A nanobody against a death-on-curing family toxin

The target is a bacterial type II toxin-antitoxin system death-on-curing family toxin.

Target sequence: MRLIYFTSDYAIKIHDKIIEISGGREGIKDFGNIDSPLHHIQNDDYYPTFEEKLTHLIFSFNKFHAFNDGNKRTSIAMGAFFLEVNGLEPEFDY

Starting nanobody, numbered sequentially rather than by an antibody scheme: EVQLLESGGGEVQPGGSLRLSCAASGFTVSDYYMSWYRQAPGKQREWVSVILPSGRTYYAESVKGRFTISRDNAKNTLYLQMSSLRAEDTAVYYCAKHRGIDDSPPSIYWGQGTLVTVKP

Predicted complex (target, then binder):
């Protein structure tokens, strides 16, 4: 089944909205730390399941400091939106 | 084969200007996220700016308002116009191609770099 993945531009828009709503320093610290994990999770050899992809997405945006501020808030929001856009809930049901 | 060839580096006085060029081959510059990075002596490589296929640009806070990223699609070339240069801008500047959706690793292709020195 093909998953819907975010672009780097969309990730930046999520981050910018979070800073607008809840404060913090604006701006990108390292664009490569946005772009790389978004491409890496698309590789099924390394991340074969949705859960592994979701885990790496959240971890990367939380820990690799893609932005000057709001990295944790952005990681949580991106994880939630990744679930939602692929038709999943935060707690998986059968 | 992806190649990125930077040029335009040199020595400049504080407050001066330089334009860096990155001639690209093996791909179309306007199809990819393209960045400039820099590495000062003894420091980690840091991101400077990106231009998206749409033409939208983003800048690191330390260079915003002083540097302008651009491209010339007919020449398949990326540029960095630097102005109001400061001593802290001294670094080797790298052109970088980010991986497209359908590309295999690596995540970033790097040029060899061009040295910019801002003299006191």
């Amino acid at each position: 089944m093909r998953l819907i993945y975010f672009t780097s531009d969309y990730a930046i828009k999520i981050h910018d909205k979070i800073i607008e709503i809840s404060g913090g320093r604006e701006g990108i610290k390292d664009f490569g730390n946005i772009d790389s994990p978004l491409h890496h999770i698309q590789n099924d050899d390394y991340y074969p399941t949705f859960e592994e992809k979701l885990t790496h997405l959240i971890f990367s945006f939380n820990k690799f400091h893609a932005f000057n501020d709001g990295n944790k808030r952005t990681s949580i929001a991106m994880g939630a939106f990744f679930l939602e856009v692929n038709g999943l809930e935060p707690e998986f049901d059968y | 084969e992806v190649q990125l060839l930077e040029s335009g580096g040199g020595e400049v006085q504080p407050g001066g200007s330089l334009r860096l060029s990155c001639a690209a081959s093996g791909f179309t510059v306007s199809d990819y996220y393209m960045s400039w990075y820099r590495q000062a002596p003894g420091k980690q490589r840091e991101w400077v700016s990106v231009i998206l296929p749409s033409g939208r640009t983003y800048y690191a806070e330390s260079v915003k308002g002083r540097f302008t990223i651009s491209r010339d699609n007919a020449k398949n070339t990326l540029y960095l116009q630097m102005s109001s240069l400061r001593a802290e801008d001294t670094a080797v500047y790298y052109c970088a191609k980010h991986r497209g959706i359908d590309d295999s690793p690596p995540s970033i292709y790097w040029g060899q770099g061009t040295l910019v020195t801002v003299k006191p």

All structures and effects on binding described here come from computational prediction, not from laboratory measurement.

The first mutant, Ile101Thr + Ile108His in the binder's CDR3, is predicted to be a far worse binder than the starting design. Ile101 lightly touches target His39 and Gln42, and Ile108 grazes target Gly32. With both made polar, the nanobody cannot be placed reliably. Such faint contacts do not explain so large a loss, and neither edit can be singled out. The starting sequence remains the working design.

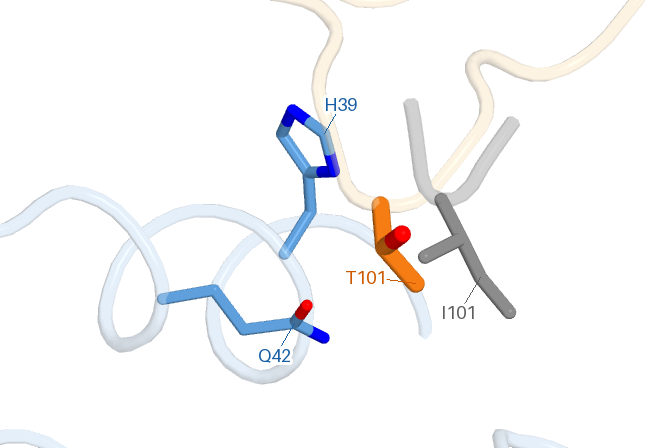
Ile101Thr near target His39 and Gln42, with the old side chain in gray, the new one in orange and target residues in blue. Each close-up shows one of several predicted models, with close polar atoms joined by dashes; only those that persist from model to model count as bonds in the text.

His98Asn in CDR3 strongly disfavors predicted binding. His98 rests against target Phe31 and Asp35, whereas the mutant has no dependable pose. A small amide may be unable to replace the ring's surface against Phe31. His98 stays.

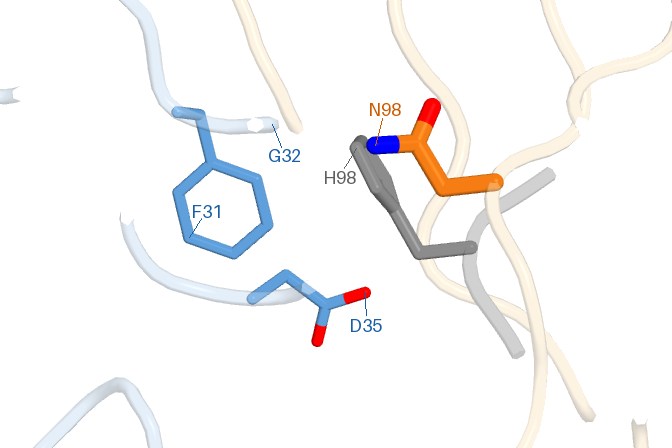
His98Asn beside target Phe31, Gly32 and Asp35.

Judged against the working design, Tyr33Thr in CDR1 confers greatly diminished binding in the model. Tyr33 lies against target Ser8 and Phe31, while threonine reaches only Phe31. Binder His98 gains a hydrogen bond to target Asp35, but this apparently cannot make up for the missing ring, and the edit is dropped.

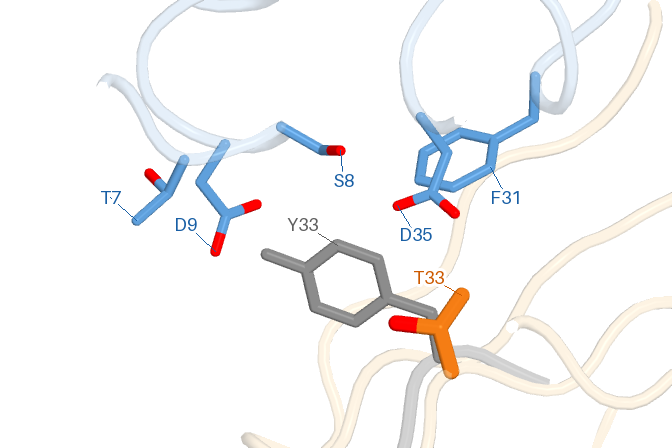
Tyr33Thr with target Ser8, Phe31 and Asp35.

Tyr33His is predicted to be beneficial for binding relative to the working design. Histidine also gives up target Ser8 and keeps Phe31, but it adds its own hydrogen bond to target Asp35. Binder Leu52 shifts from target Asp9 to Phe31, and binder Glu61 meets target Gly27. A ring that can also donate a hydrogen bond seems to suit this spot between an aromatic and an acidic residue. His33 enters the working design.

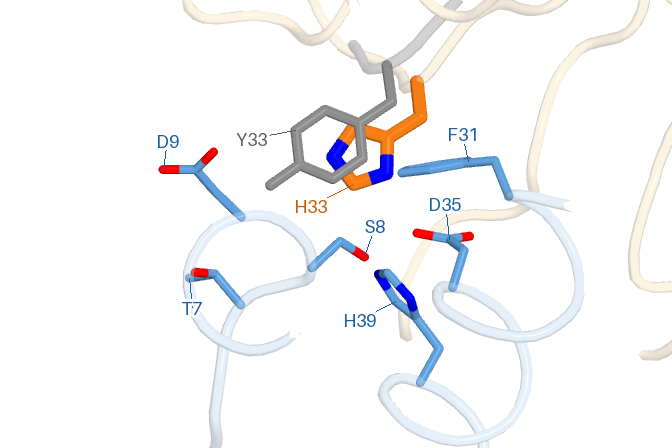
Tyr33His with target Ser8, Phe31, Asp35 and His39.

The Arg99Lys mutant is expected to be about as good a binder as the working design. In this comparison, either CDR3 residue only skims target Asp35, His39 and His40, so exchanging one long, positive side chain for another plausibly changes little. Arg99 is retained.

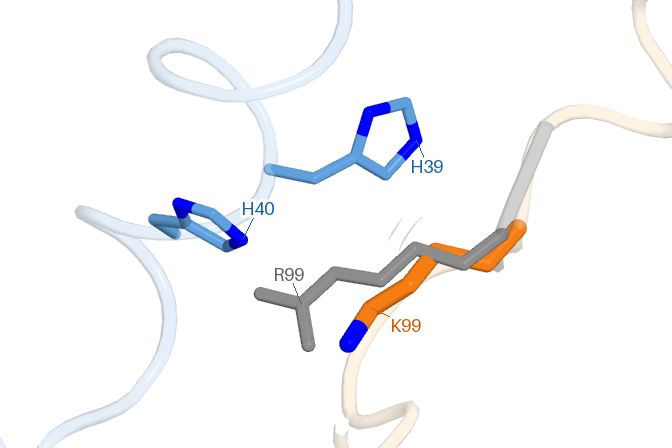
Arg99Lys near target His39 and His40.

Gly100Thr in CDR3 disfavors modelled binding. Glycine brushes target His39, while threonine finds no lasting contact, although binder Leu52 regains target Asp9. The loop may need a backbone shape that comes easily to glycine and less easily to a branched residue. Gly100 stays.

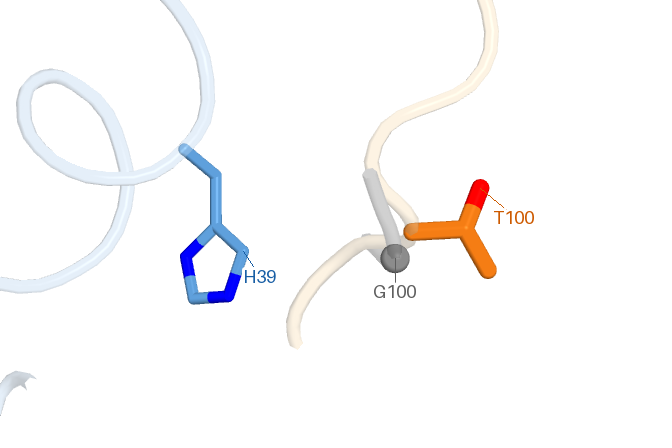
Gly100Thr beside target His39.

Compared with the working design, Leu52Met in CDR2 confers improved predicted binding. Leucine contacts only target Phe31, whereas methionine spans Ser8, Asp9 and Phe31. Its longer, unbranched chain can probably bend to cover both stretches of the target while keeping a nonpolar surface against the phenyl ring. Met52 is carried forward alongside His33.

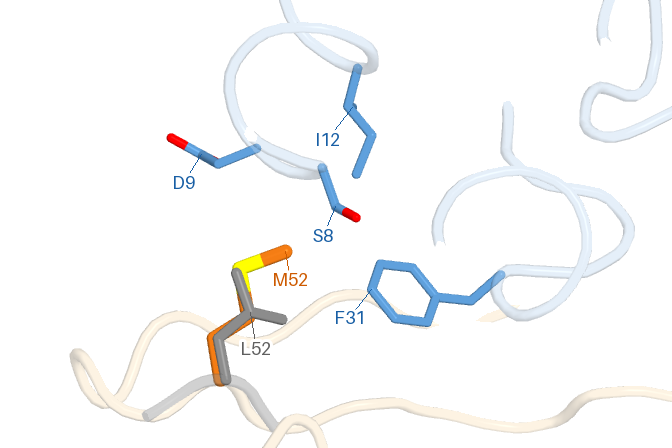
Leu52Met among target Ser8, Asp9, Ile12 and Phe31.

Ser35Trp in CDR1 is computed to be highly detrimental to binding. The small serine only just reaches target Phe31, and with tryptophan no trustworthy complex emerges. There is probably too little room for an indole among the binder side chains already surrounding Phe31. The edit is set aside.

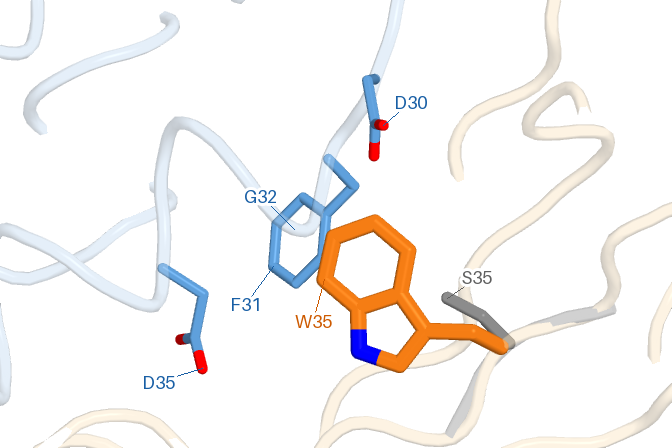
Ser35Trp laid onto the earlier design's pose, with target Asp30, Phe31, Gly32 and Asp35.

The Gly100Asp mutant is a far worse binder than the working design in the prediction. Glycine's light touch on target His39 disappears, and aspartate has no stable partner. Binder Pro106 comes against target His40, but binder Arg99 and Ser107 lose their hydrogen bonds to it, and binder Trp47 loses contact with target Lys29. As with threonine, a side chain here may distort CDR3, and the charge could add to the cost. Glycine is kept.

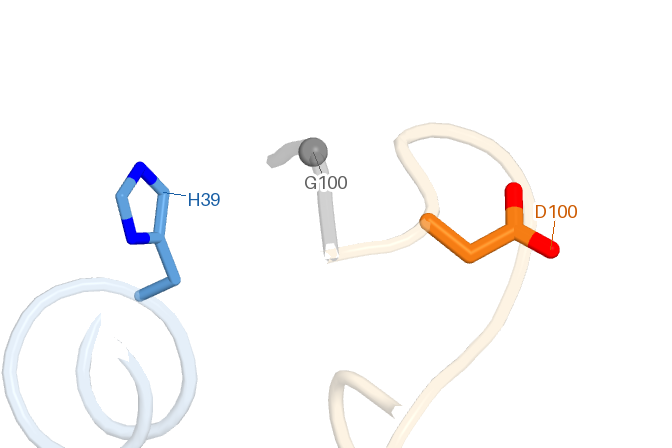
Gly100Asp beside target His39.

Ser104Arg + Ser107Asp in CDR3 favors predicted binding. Ser107 has a hydrogen bond to target His40, while Asp107 hydrogen-bonds to both Ser36 and His40 and sits closely against them. Binder Arg99 gives up its own bond to His40. Position 104 makes no consistent target contact as serine or arginine. A carboxylate accepting bonds from two neighbors is an appealing explanation, but neither edit is tested alone, so the gain belongs to the pair. Both join the working design.

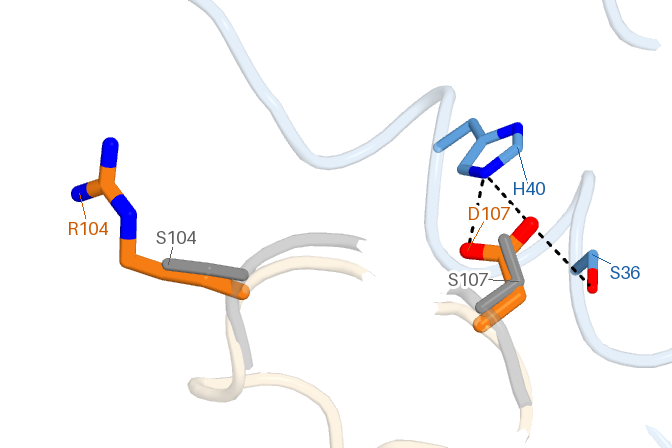
Ser104Arg + Ser107Asp, with target Ser36 and His40.

Judged against this working design, the reversion His33Tyr confers diminished computed binding. Tyrosine leans on target Ser8, Phe31 and Asp35 but lacks histidine's hydrogen bond to Asp35. Binder Met52 loses target Ser8, binder Glu61 loses target Gly27, and the binder's Ile101 backbone loses its bond to target His39, although binder Arg99 gains contact there. This supports the idea that the compact, hydrogen-bonding ring fits best, and His33 remains.

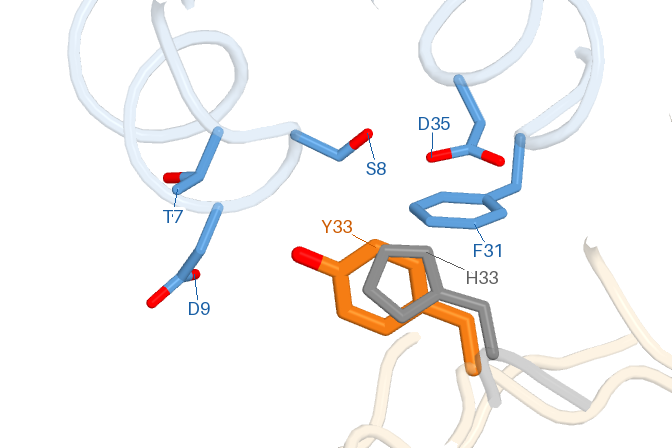
His33Tyr with target Ser8, Phe31 and Asp35.

Tyr58Asn + Gly100Asn is expected to be detrimental to binding. In CDR2, Tyr58 hydrogen-bonds to target Asp9 and lies across Ile12 and Ile28, of which asparagine keeps only Ile28. Position 100 still grazes target His39. Binder Arg56 gains packing against target Asp9, while binder Met52 loses Ser8. The missing tyrosine contacts are a plausible cause, but replacing the glycine may also contribute. Neither edit is kept.

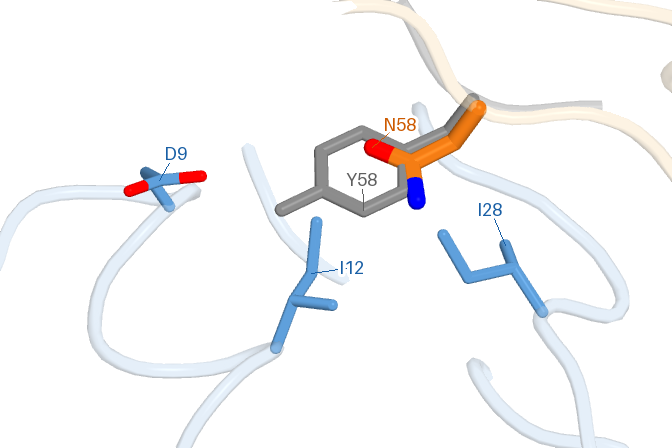
Tyr58Asn with target Asp9, Ile12 and Ile28.

The single mutant Tyr58Ile is modelled as a worse binder than the working design. Isoleucine holds on to target Ile28 but loses Ile12 and the hydrogen bond to Asp9. Binder Met52 and Glu61 also leave target Ser8 and Gly27, respectively, while binder Arg99 settles against target His39. Hydrophobicity alone appears insufficient without tyrosine's reach and hydroxyl, so Tyr58 stays.

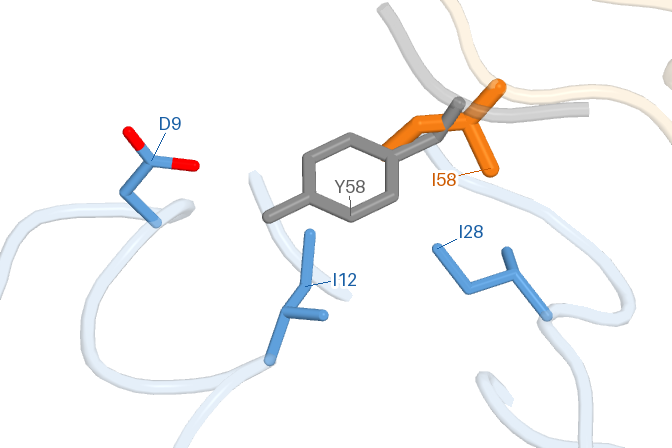
Tyr58Ile with target Asp9, Ile12 and Ile28.

Tyr58Arg + Gly100Ser disfavors binding in the model. Arginine preserves the contacts with target Ile12 and Ile28 and replaces the hydrogen bond to Asp9 with a salt bridge. Ser100, like glycine, brushes target His39, and binder Met52 loses target Ser8. These largely intact contacts do not readily explain the decline, which could come from either edit. The working design is unchanged.

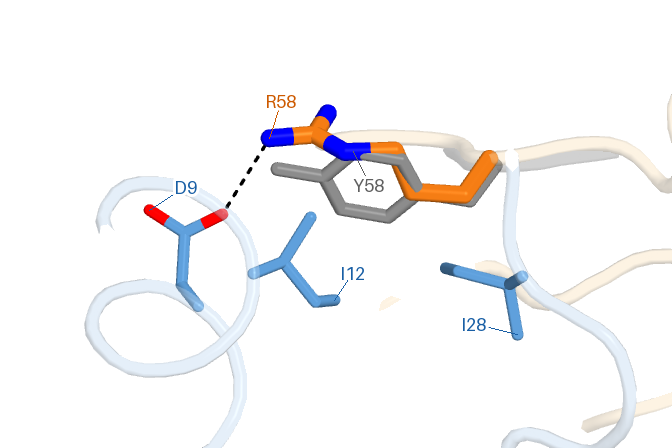
Tyr58Arg with target Asp9, Ile12 and Ile28.

Against the working design, His98Lys + Ile101His confers sharply diminished predicted binding. His98 presses on target Phe31, while Ile101 lies against target His39 and bonds to it through the backbone. The mutant yields no reliable arrangement from which to read new contacts. Disturbing two CDR3 footholds may be too much, though the earlier His98Asn result suggests that losing that ring could suffice. Both edits are discarded.

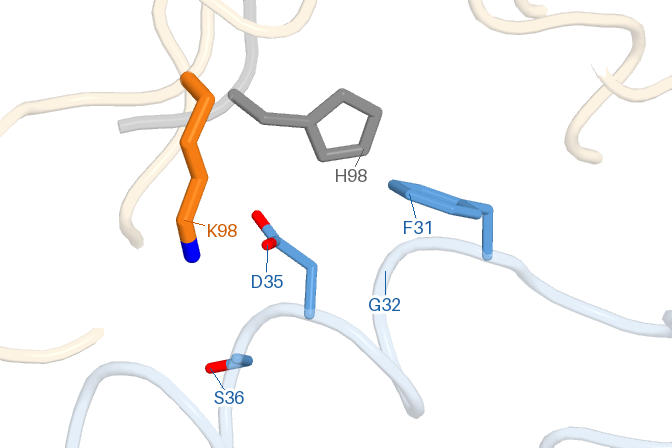
His98Lys near target Phe31, Gly32, Asp35 and Ser36.

Val50Tyr + Arg99Lys is predicted to be severely detrimental to binding. Val50 in CDR2 contacts target Phe31, and the Arg99 backbone bonds to target His39, but the mutant's placement is uncertain. Since Arg99Lys alone is about neutral in an earlier working design, suspicion falls on the bulky tyrosine, which may crowd Phe31. Neither edit is adopted.

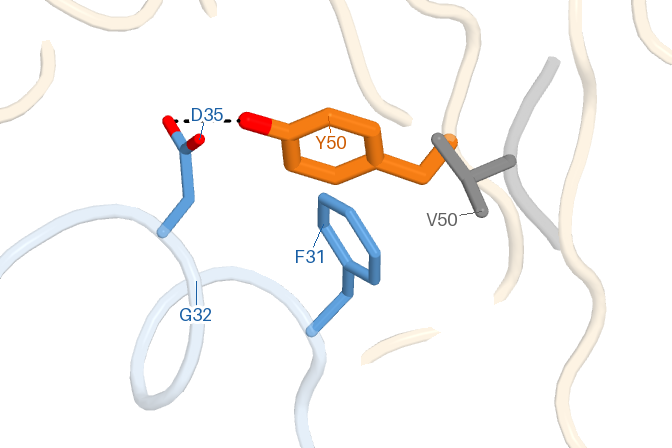
Val50Tyr near target Phe31, Gly32 and Asp35.

The Ser35Ala mutant is computed to be a worse binder than the working design. Alanine loses serine's marginal contact with target Phe31. Binder Tyr37 also loses its hydrogen bond and packing with target Asp30, while binder His98 gains both with target Asp35. The serine hydroxyl may help position neighboring side chains despite contributing little directly. Ser35 stays.

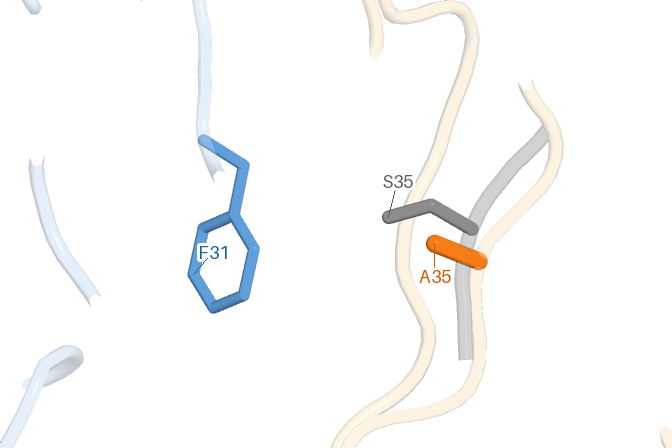
Ser35Ala beside target Phe31.

Tyr58His + Asp107Tyr disfavors predicted binding. His58 still covers target Ile12 and Ile28 but makes no bond to Asp9. Tyr107 merely skims target Ser36, where aspartate bonds to both Ser36 and His40. Binder Met52 loses target Ser8, and the binder's Arg99 backbone loses its bond to target His39. Both edits remove polar contacts, so either or both may be responsible, and neither is kept.

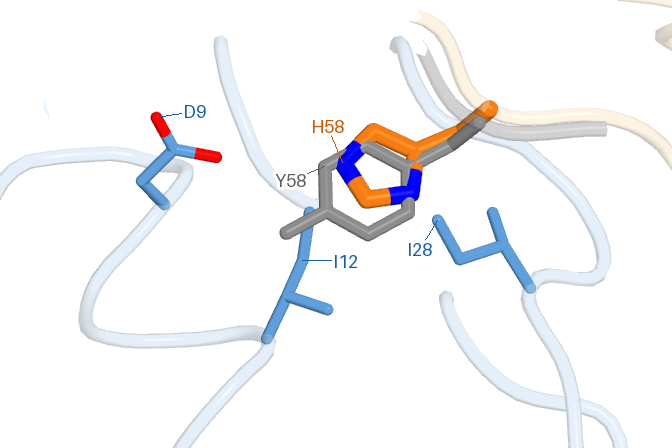
Tyr58His with target Asp9, Ile12 and Ile28.

The best design overall carries Tyr33His + Leu52Met + Ser104Arg + Ser107Asp. It is predicted to bind far better than the starting nanobody, and its interface is modelled with confidence.

Final sequence: EVQLLESGGGEVQPGGSLRLSCAASGFTVSDYHMSWYRQAPGKQREWVSVIMPSGRTYYAESVKGRFTISRDNAKNTLYLQMSSLRAEDTAVYYCAKHRGIDDRPPDIYWGQGTLVTVKP

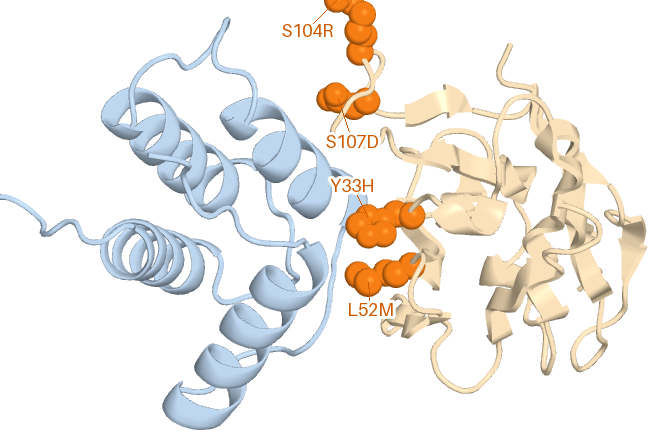
The whole final complex, with the target in pale blue, the binder in pale orange and side chains that differ from the start as orange spheres.

The predictions favor a binder that surrounds target Phe31 with rings and well-fitted nonpolar side chains, here His33, Trp47, Val50, Met52 and His98. Binder position 33 does best with a ring that also hydrogen-bonds to target Asp35, and position 52 with a flexible chain that extends to target Ser8 and Asp9. Beside this cluster, binder Tyr58 combines a ring over target Ile12 and Ile28 with a hydrogen bond to Asp9. Binder Arg56 forms a salt bridge with that same aspartate, and binder Tyr37 bonds to target Asp30 and the Gly32 backbone, though these two, like Trp47, are untested by edits.

In CDR3, the predictions favor backbone hydrogen bonds from binder positions 99 and 101 to target His39, with glycine between them. They also favor Asp107 bridging target Ser36 and His40, a benefit seen only together with Arg104. They argue against bulk at binder position 35 and probably 50, against removing the Ser35 hydroxyl, and against the tested replacements of Tyr58, His98 and Gly100. Sparse contact is no sign that a position is free to change: binder Ser35 and Gly100 hardly touch the target, yet every edit tried at either lowers predicted binding.